# Side-chain substitutions in a minibinder against a Pseudomonas DUF3077 protein

The target is a DUF3077 domain-containing protein from Pseudomonas.

Target sequence: MIKPTPNPPDIDPASPYESLLANASESLGSATTMLSNFAALLENSHRKTLLGITQVVMLGELAVNQALDKVELKE

Starting binder sequence: SEKEKKKALKEAVKTIKDNVKILDKLAGKFGDEVKKAKKDDDDDDDDDDDDDLIIILLIIIGIIIDTILLLAGVANVLIAALKS

Folding the sequences together gives this model.
């Protein structure tokens, strides 16, 4: 079985910026999830710092998603 | 329009770079906290629970550093896209 991307049809290799941004967004989402899970294993000051770090990662993910939306520009 | 797309990409680059700077500082602070925890445990010889915590903290630091590198890479790609 071929593993096609679930995105639109034949133009997936035609826009390297779109593919890179989409992969980055997915990786950032995974990082946010892992950091949140690890934060639950920490106490007090370490947990607060890691949750703050997780929030900053989420803001970066939003910026990447906004850039992805602009690069894709649907009409 | 091309102007709105370029403007939005420039704003995304600035936001990403600002977030990378914040992440870098927070990762350093977190690493200092791990270093202090490791130093305090050497004298007590308590048990093995501290070794597991240190390993988890190092994994967390690795995840944060990988995230910083990913964001920096995205910013560089967006800058290249804006120049083309």
């Amino acid at each position: 079985m071929i593993k096609p991307t679930p995105n639109p049809p034949d133009i997936d290799p035609a826009s390297p910026y779109e593919s890179l941004l989409a992969n980055a967004s997915e990786s950032l989402g995974s990082a946010t999830t892992m950091l949140s899970n690890f934060a639950a294993l920490l106490e007090n000051s370490h947990r607060k710092t890691l949750l703050g770090i997780t929030q900053v990662v989420m803001l970066g993910e939003l910026a990447v998603n906004q850039a992805l939306d602009k690069v894709e520009l649907k009409e | 329009s091309e102007k709105e797309k370029k403007k939005a990409l420039k704003e995304a680059v600035k936001t990403i770079k600002d977030n990378v700077k914040i992440l870098d500082k927070l990762a350093g602070k977190f690493g200092d906290e791990v270093k202090k925890a490791k130093k305090d445990d050497d004298d007590d010889d308590d048990d093995d629970d501290d070794d597991d915590l240190i390993i988890i903290l190092l994994i967390i630091i690795g995840i944060i550093i990988d995230t910083i590198l990913l964001l920096a890479g995205v910013a560089n790609v967006l800058i290249a896209a804006l120049k083309s």

All structures and binding effects described here are computed rather than measured, so experiments might show something different.

Trial 1. I63T, in the binder's second helix, decreases predicted affinity relative to the starting design. The isoleucine rests against target M34, L35 and F38, and the variant cannot be placed reliably. Threonine is smaller and more polar, so in this design it probably covers that hydrophobic patch less well.

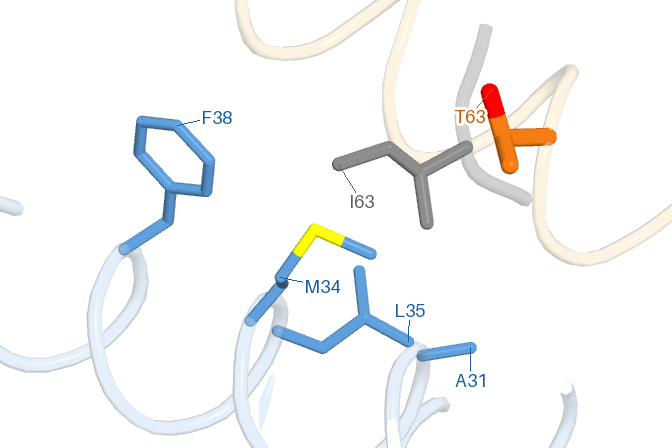
Binder I63T near target A31, M34, L35 and F38, with the old side chain gray, the new one orange and target residues blue. Only one of the repeated predictions is pictured each time, with dashes for its possible hydrogen bonds; a bond that most other predictions lack is treated as absent in the text.

Trial 2. With I64T, one position along, predicted affinity decreases. Binder I64 meets target I53, and no dependable pose emerges after the substitution. The likely cost is bringing a hydroxyl toward an aliphatic side chain that cannot hydrogen bond with it.

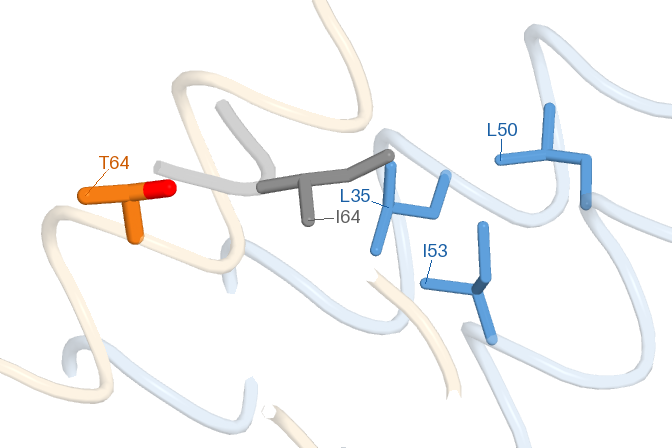
Binder I64T beside target L35, L50 and I53.

Trial 3. F30L, in the first helix, leaves predicted affinity about the same. The phenylalanine touches target L42, H46 and T49, whereas leucine contacts target I53. New contacts of binder L53 with target H46 and binder I56 with target L42 may compensate. The substitution is not kept.

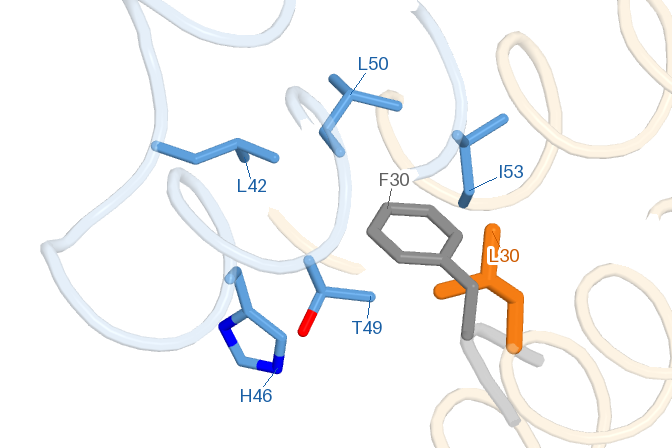
Binder F30L among target L42, H46, T49, L50 and I53.

Trial 4. L26S+I56T+I63T decreases predicted affinity. Originally, binder L26 lies against target I53, while binder I56 and I63 share target F38. The variant has no trustworthy pose. Stripping hydrophobic surface from both helices is a plausible cause, although I63T is already unfavorable alone.

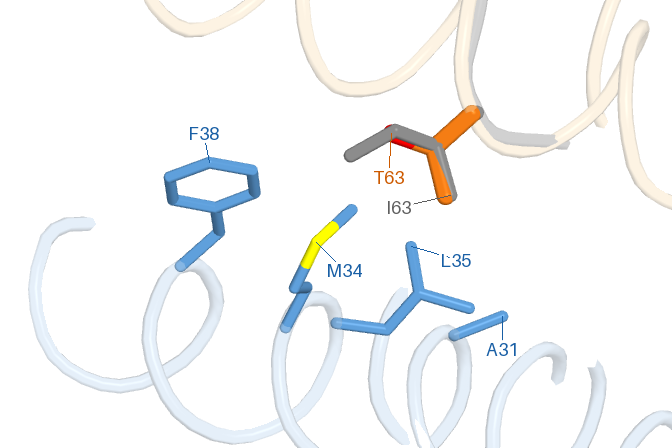
Binder I63T with target A31, M34, L35 and F38.

Trial 5. Introducing L70T into the second helix brings a decrease in predicted affinity. The leucine sits against target A24 and L28, but the variant's placement is uncertain. With the starting design's other side chains around it, the shorter threonine may fail to reach this surface.

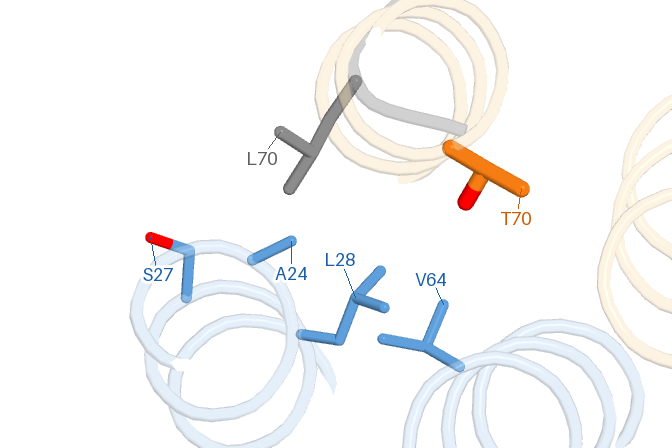
Binder L70T near target A24, S27, L28 and V64.

Trial 6. For K5M+E33D+L70T, predicted affinity decreases. Binder K5 contacts target K70 and V71, and binder E33 touches target H46 while hydrogen bonding to target T49. No reliable pose shows what replaces these contacts, and L70T alone could account for the loss.

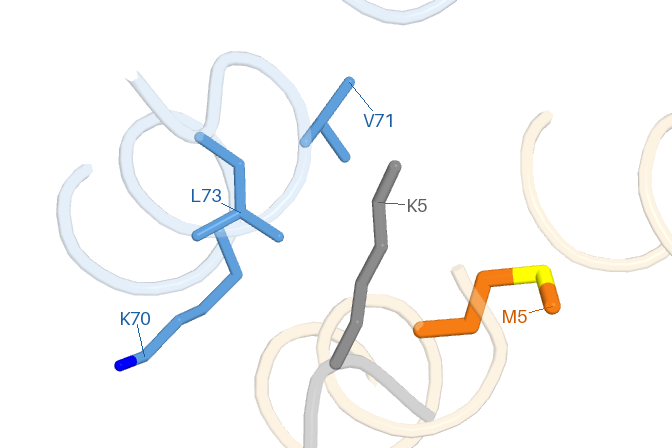
Binder K5M beside target K70, V71 and L73.

Trial 7. E33H, in the first helix, decreases predicted affinity. The glutamate's flexible carboxylate is well suited to accepting a hydrogen bond from target T49. A histidine ring may not reproduce that geometry, though the modelled complex is too uncertain to confirm this.

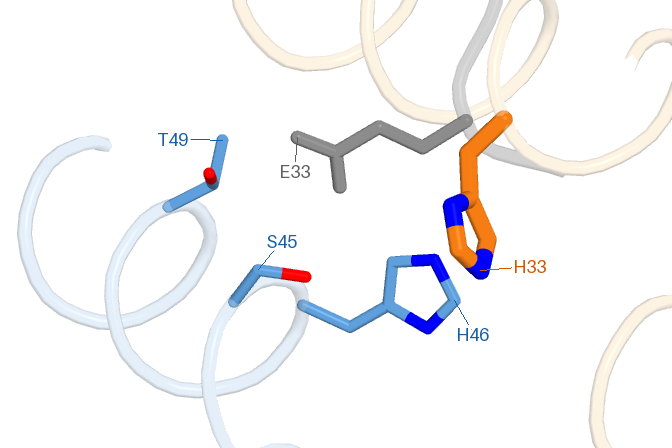
Binder E33H near target S45, H46 and T49.

Trial 8. When L9M+E33D+I60L is applied, predicted affinity decreases. Binder L9 meets target A67, and binder I60 meets target F38 and L50. All three substitutions preserve chemical class, yet no convincing pose results. Aspartate might fall short of target T49, or the reshaped hydrophobic side chains might fit poorly.

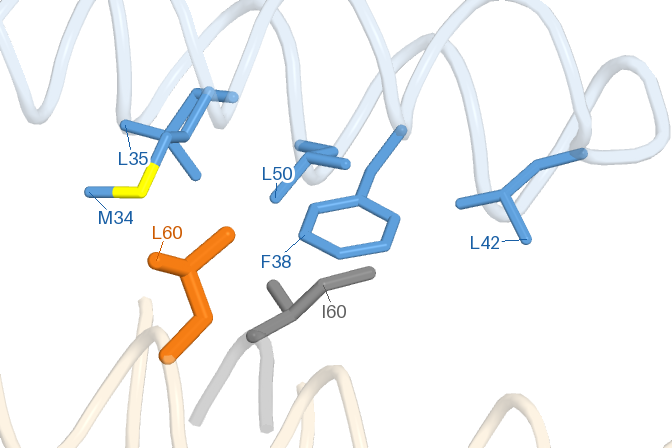
Binder I60L among target M34, L35, F38, L42 and L50.

Trial 9. L23K+L26E+L70I decreases predicted affinity, leaving the starting design as the running best. Binder L23 and L26 together cover target I53, V56 and V57, where burying charges would probably be costly. The variant's position is unresolved, and altered branching at binder position 70 may also contribute.

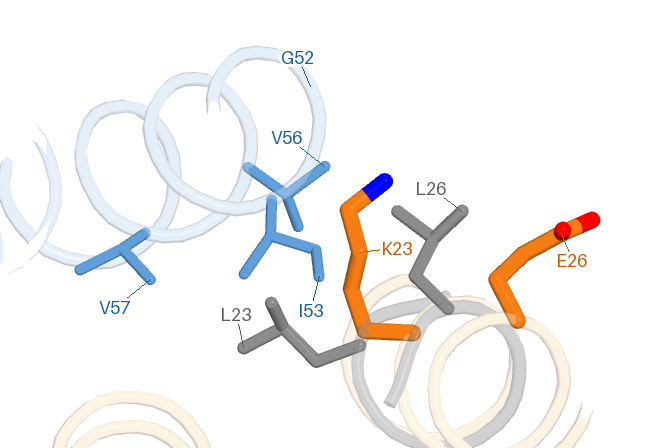
Binder L23K+L26E near target G52, I53, V56 and V57.

Trial 10. With N19L+I63T+T67A, predicted affinity increases, and this design becomes the running best. In the first helix, binder L19 retains target V56 and adds L59, nonpolar partners that should suit leucine better than asparagine. In the second, binder T63 keeps target L35 and exchanges M34 and F38 for A31, while binder A67 still touches target V57. Binder I64, L70 and V74 gain target L35, S27 and L21, respectively, and binder T15 loses its packing against target A63. These scattered shifts suggest that the smaller side chains let the helices settle differently. No single substitution can take the credit, but I63T, unfavorable alone, is accommodated in this company.

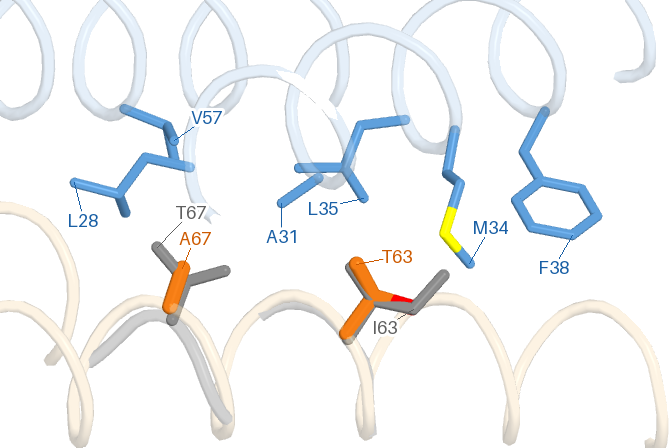
Binder I63T+T67A with target L28, A31, M34, L35, F38 and V57.

Trial 11. L70T, made on the new running best, greatly increases predicted affinity and is carried forward. Leucine here contacts target S27 and L28, whereas threonine contacts A24 and L28. Elsewhere, binder F30 loses a contact with target I53. The same substitution is unfavorable in trial 5, so its value depends on the surrounding sequence. One possibility is that, with binder positions 63 and 67 already smaller, shortening the next residue on that helical face allows a more even fit.

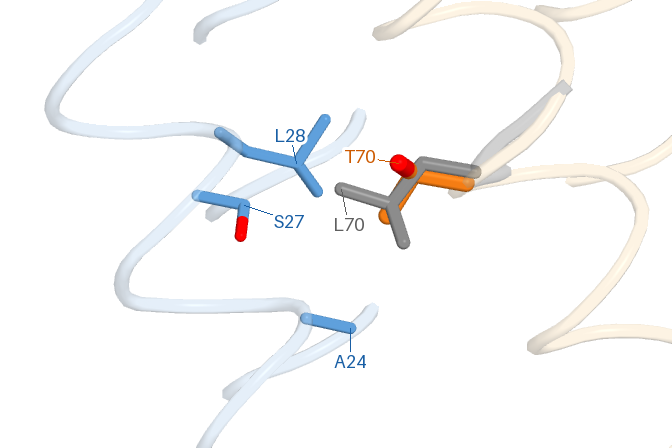
Binder L70T beside target A24, S27 and L28.

Trial 12. E2N+I56V+T63V produces a large decrease in predicted affinity. Binder E2 only grazes target E75, whereas binder I56 rests on target F38 and binder T63 on target A31 and L35. The two second-helix substitutions therefore seem likelier causes, but they are not tested separately and the variant lacks a credible pose.

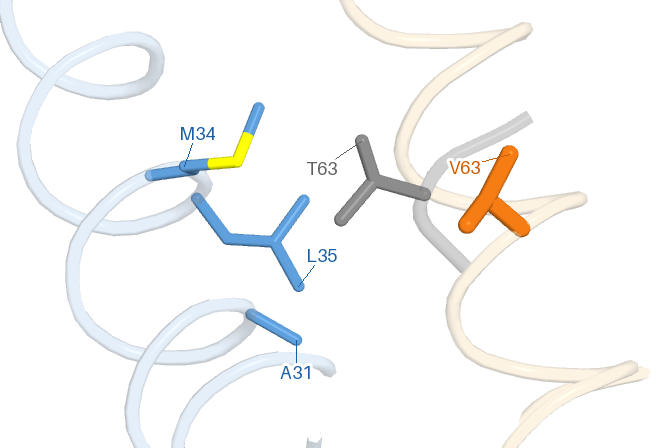
Binder T63V near target A31, M34 and L35.

Trial 13. When F30L is repeated on the running best, predicted affinity decreases sharply. Phenylalanine lies against target L42 and T49, while leucine merely brushes target I53. Binder T63 gains target M34, and binder I64 loses target L35. The extra contacts gained in trial 3 do not appear, which may explain why removing the ring now matters.

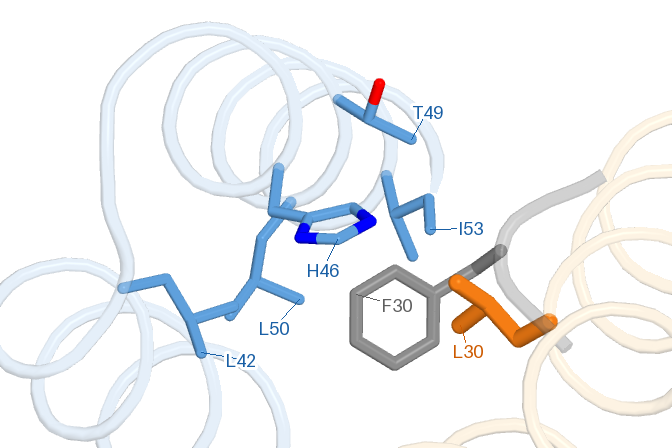
Binder F30L with target L42, H46, T49, L50 and I53.

Trial 14. I56T, in the second helix, decreases predicted affinity. Both side chains contact target F38, so no lost partner explains the result. Threonine presumably offers the aromatic ring less nonpolar surface.

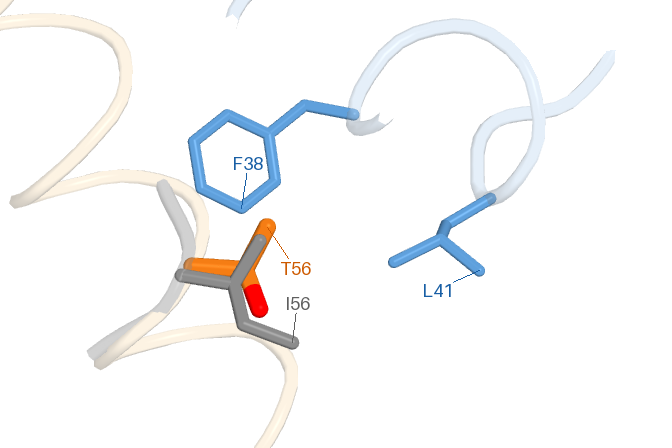
Binder I56T beside target F38 and L41.

Trial 15. Under L23S+A67V+A81Y, predicted affinity decreases greatly. Binder L23 covers target V56 and V57, binder A67 also meets V57, and binder A81 touches target Y17. Serine could leave a gap, and valine or tyrosine could crowd the interface, but with no well-defined complex these remain conjectures.

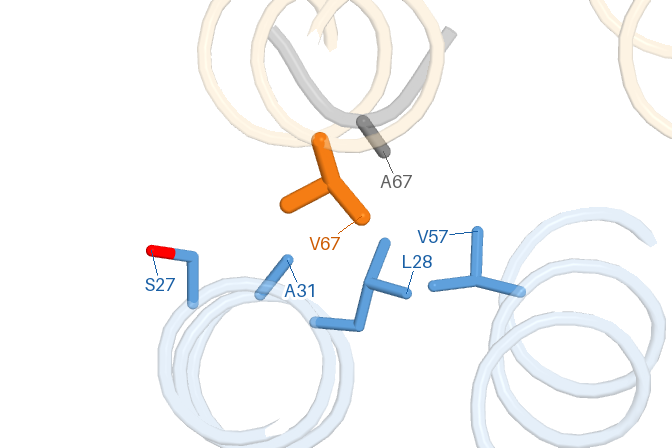
Binder A67V near target S27, L28, A31 and V57.

Trial 16. T15V+L26Q+A80G leads to a steep decrease in predicted affinity. Binder position 15 skims target A63 either way, binder Q26 keeps the contact with target I53, and binder G80 loses alanine's faint contact with target Y17. These small differences explain little. An amide against a hydrophobic surface, or glycine's tendency to destabilize helices, may be responsible.

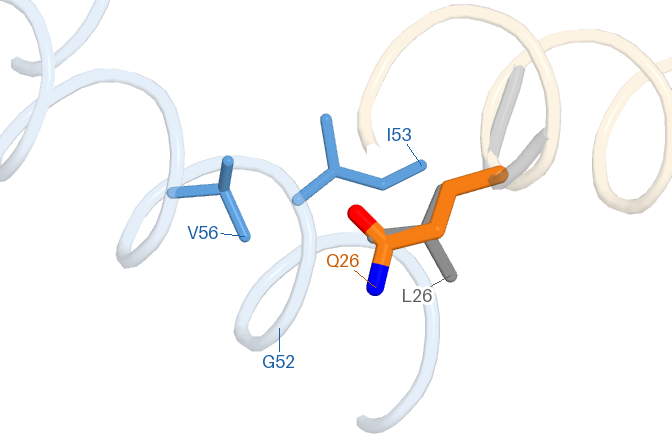
Binder L26Q beside target G52, I53 and V56.

Trial 17. A81I, near the end of the second helix, increases predicted affinity and joins the running best. Isoleucine keeps the contact with target Y17, and binder V77 gains target L21. The larger aliphatic side chain probably covers more of the tyrosine ring.

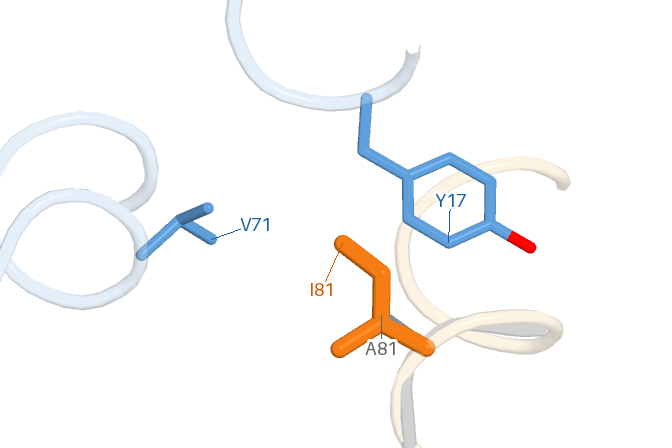
Binder A81I with target Y17 and V71.

Trial 18. With L71M, in the second helix, predicted affinity decreases greatly. The leucine fits against target L28 and G60, and the variant cannot be positioned with confidence. Glycine leaves a shallow hollow on a helix, which branched leucine may fill better than the longer, more flexible methionine.

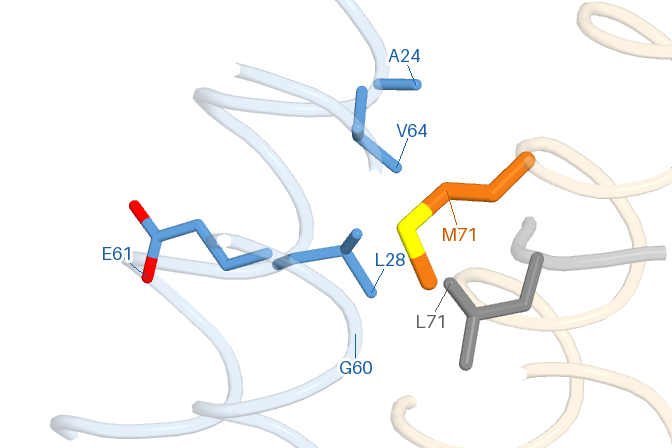
Binder L71M among target A24, L28, G60, E61 and V64.

The best design overall comes from trial 17 and carries N19L+I63T+T67A+L70T+A81I. Its predicted affinity is far higher than that of the starting design, and its interface is modelled with confidence.

Final binder sequence: SEKEKKKALKEAVKTIKDLVKILDKLAGKFGDEVKKAKKDDDDDDDDDDDDDLIIILLIIIGTIIDAILTLAGVANVLIAILKS

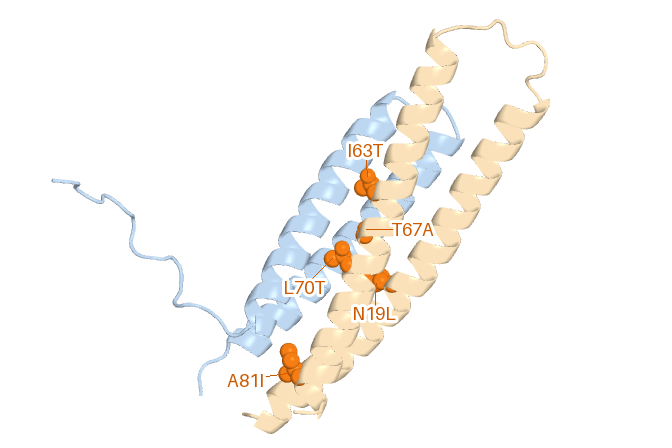
The final complex, with the target pale blue, the binder pale orange and side chains that differ from the start as orange spheres.

Against this target, the predictions favor a largely hydrophobic face spread over two helices. On the first, binder L19, I22, L23 and L26 supply aliphatic cover for target I53, V56, V57 and L59. Binder position 30 favors an aromatic ring near target L42 and T49, and position 33 a glutamate that hydrogen bonds to T49.

On the second helix, the predictions favor isoleucines at binder positions 56, 60 and 64, against target L35, F38, L50 and I53. They also favor binder L71 opposite target L28 and G60, and binder I81 on target Y17. Among these larger residues, the small binder side chains T63, A67 and T70 face target A24, L28, A31, L35 and V57. They are best adopted together with binder L19, since either threonine alone decreases the starting design's predicted affinity.

The changes to avoid in the binder are threonine at 56 or 64, histidine at 33, methionine at 71 and, once the small residues are in place, leucine at 30. Polar or charged residues at 23 and 26 also appear unfavorable in the predictions, although that evidence comes only from combined substitutions.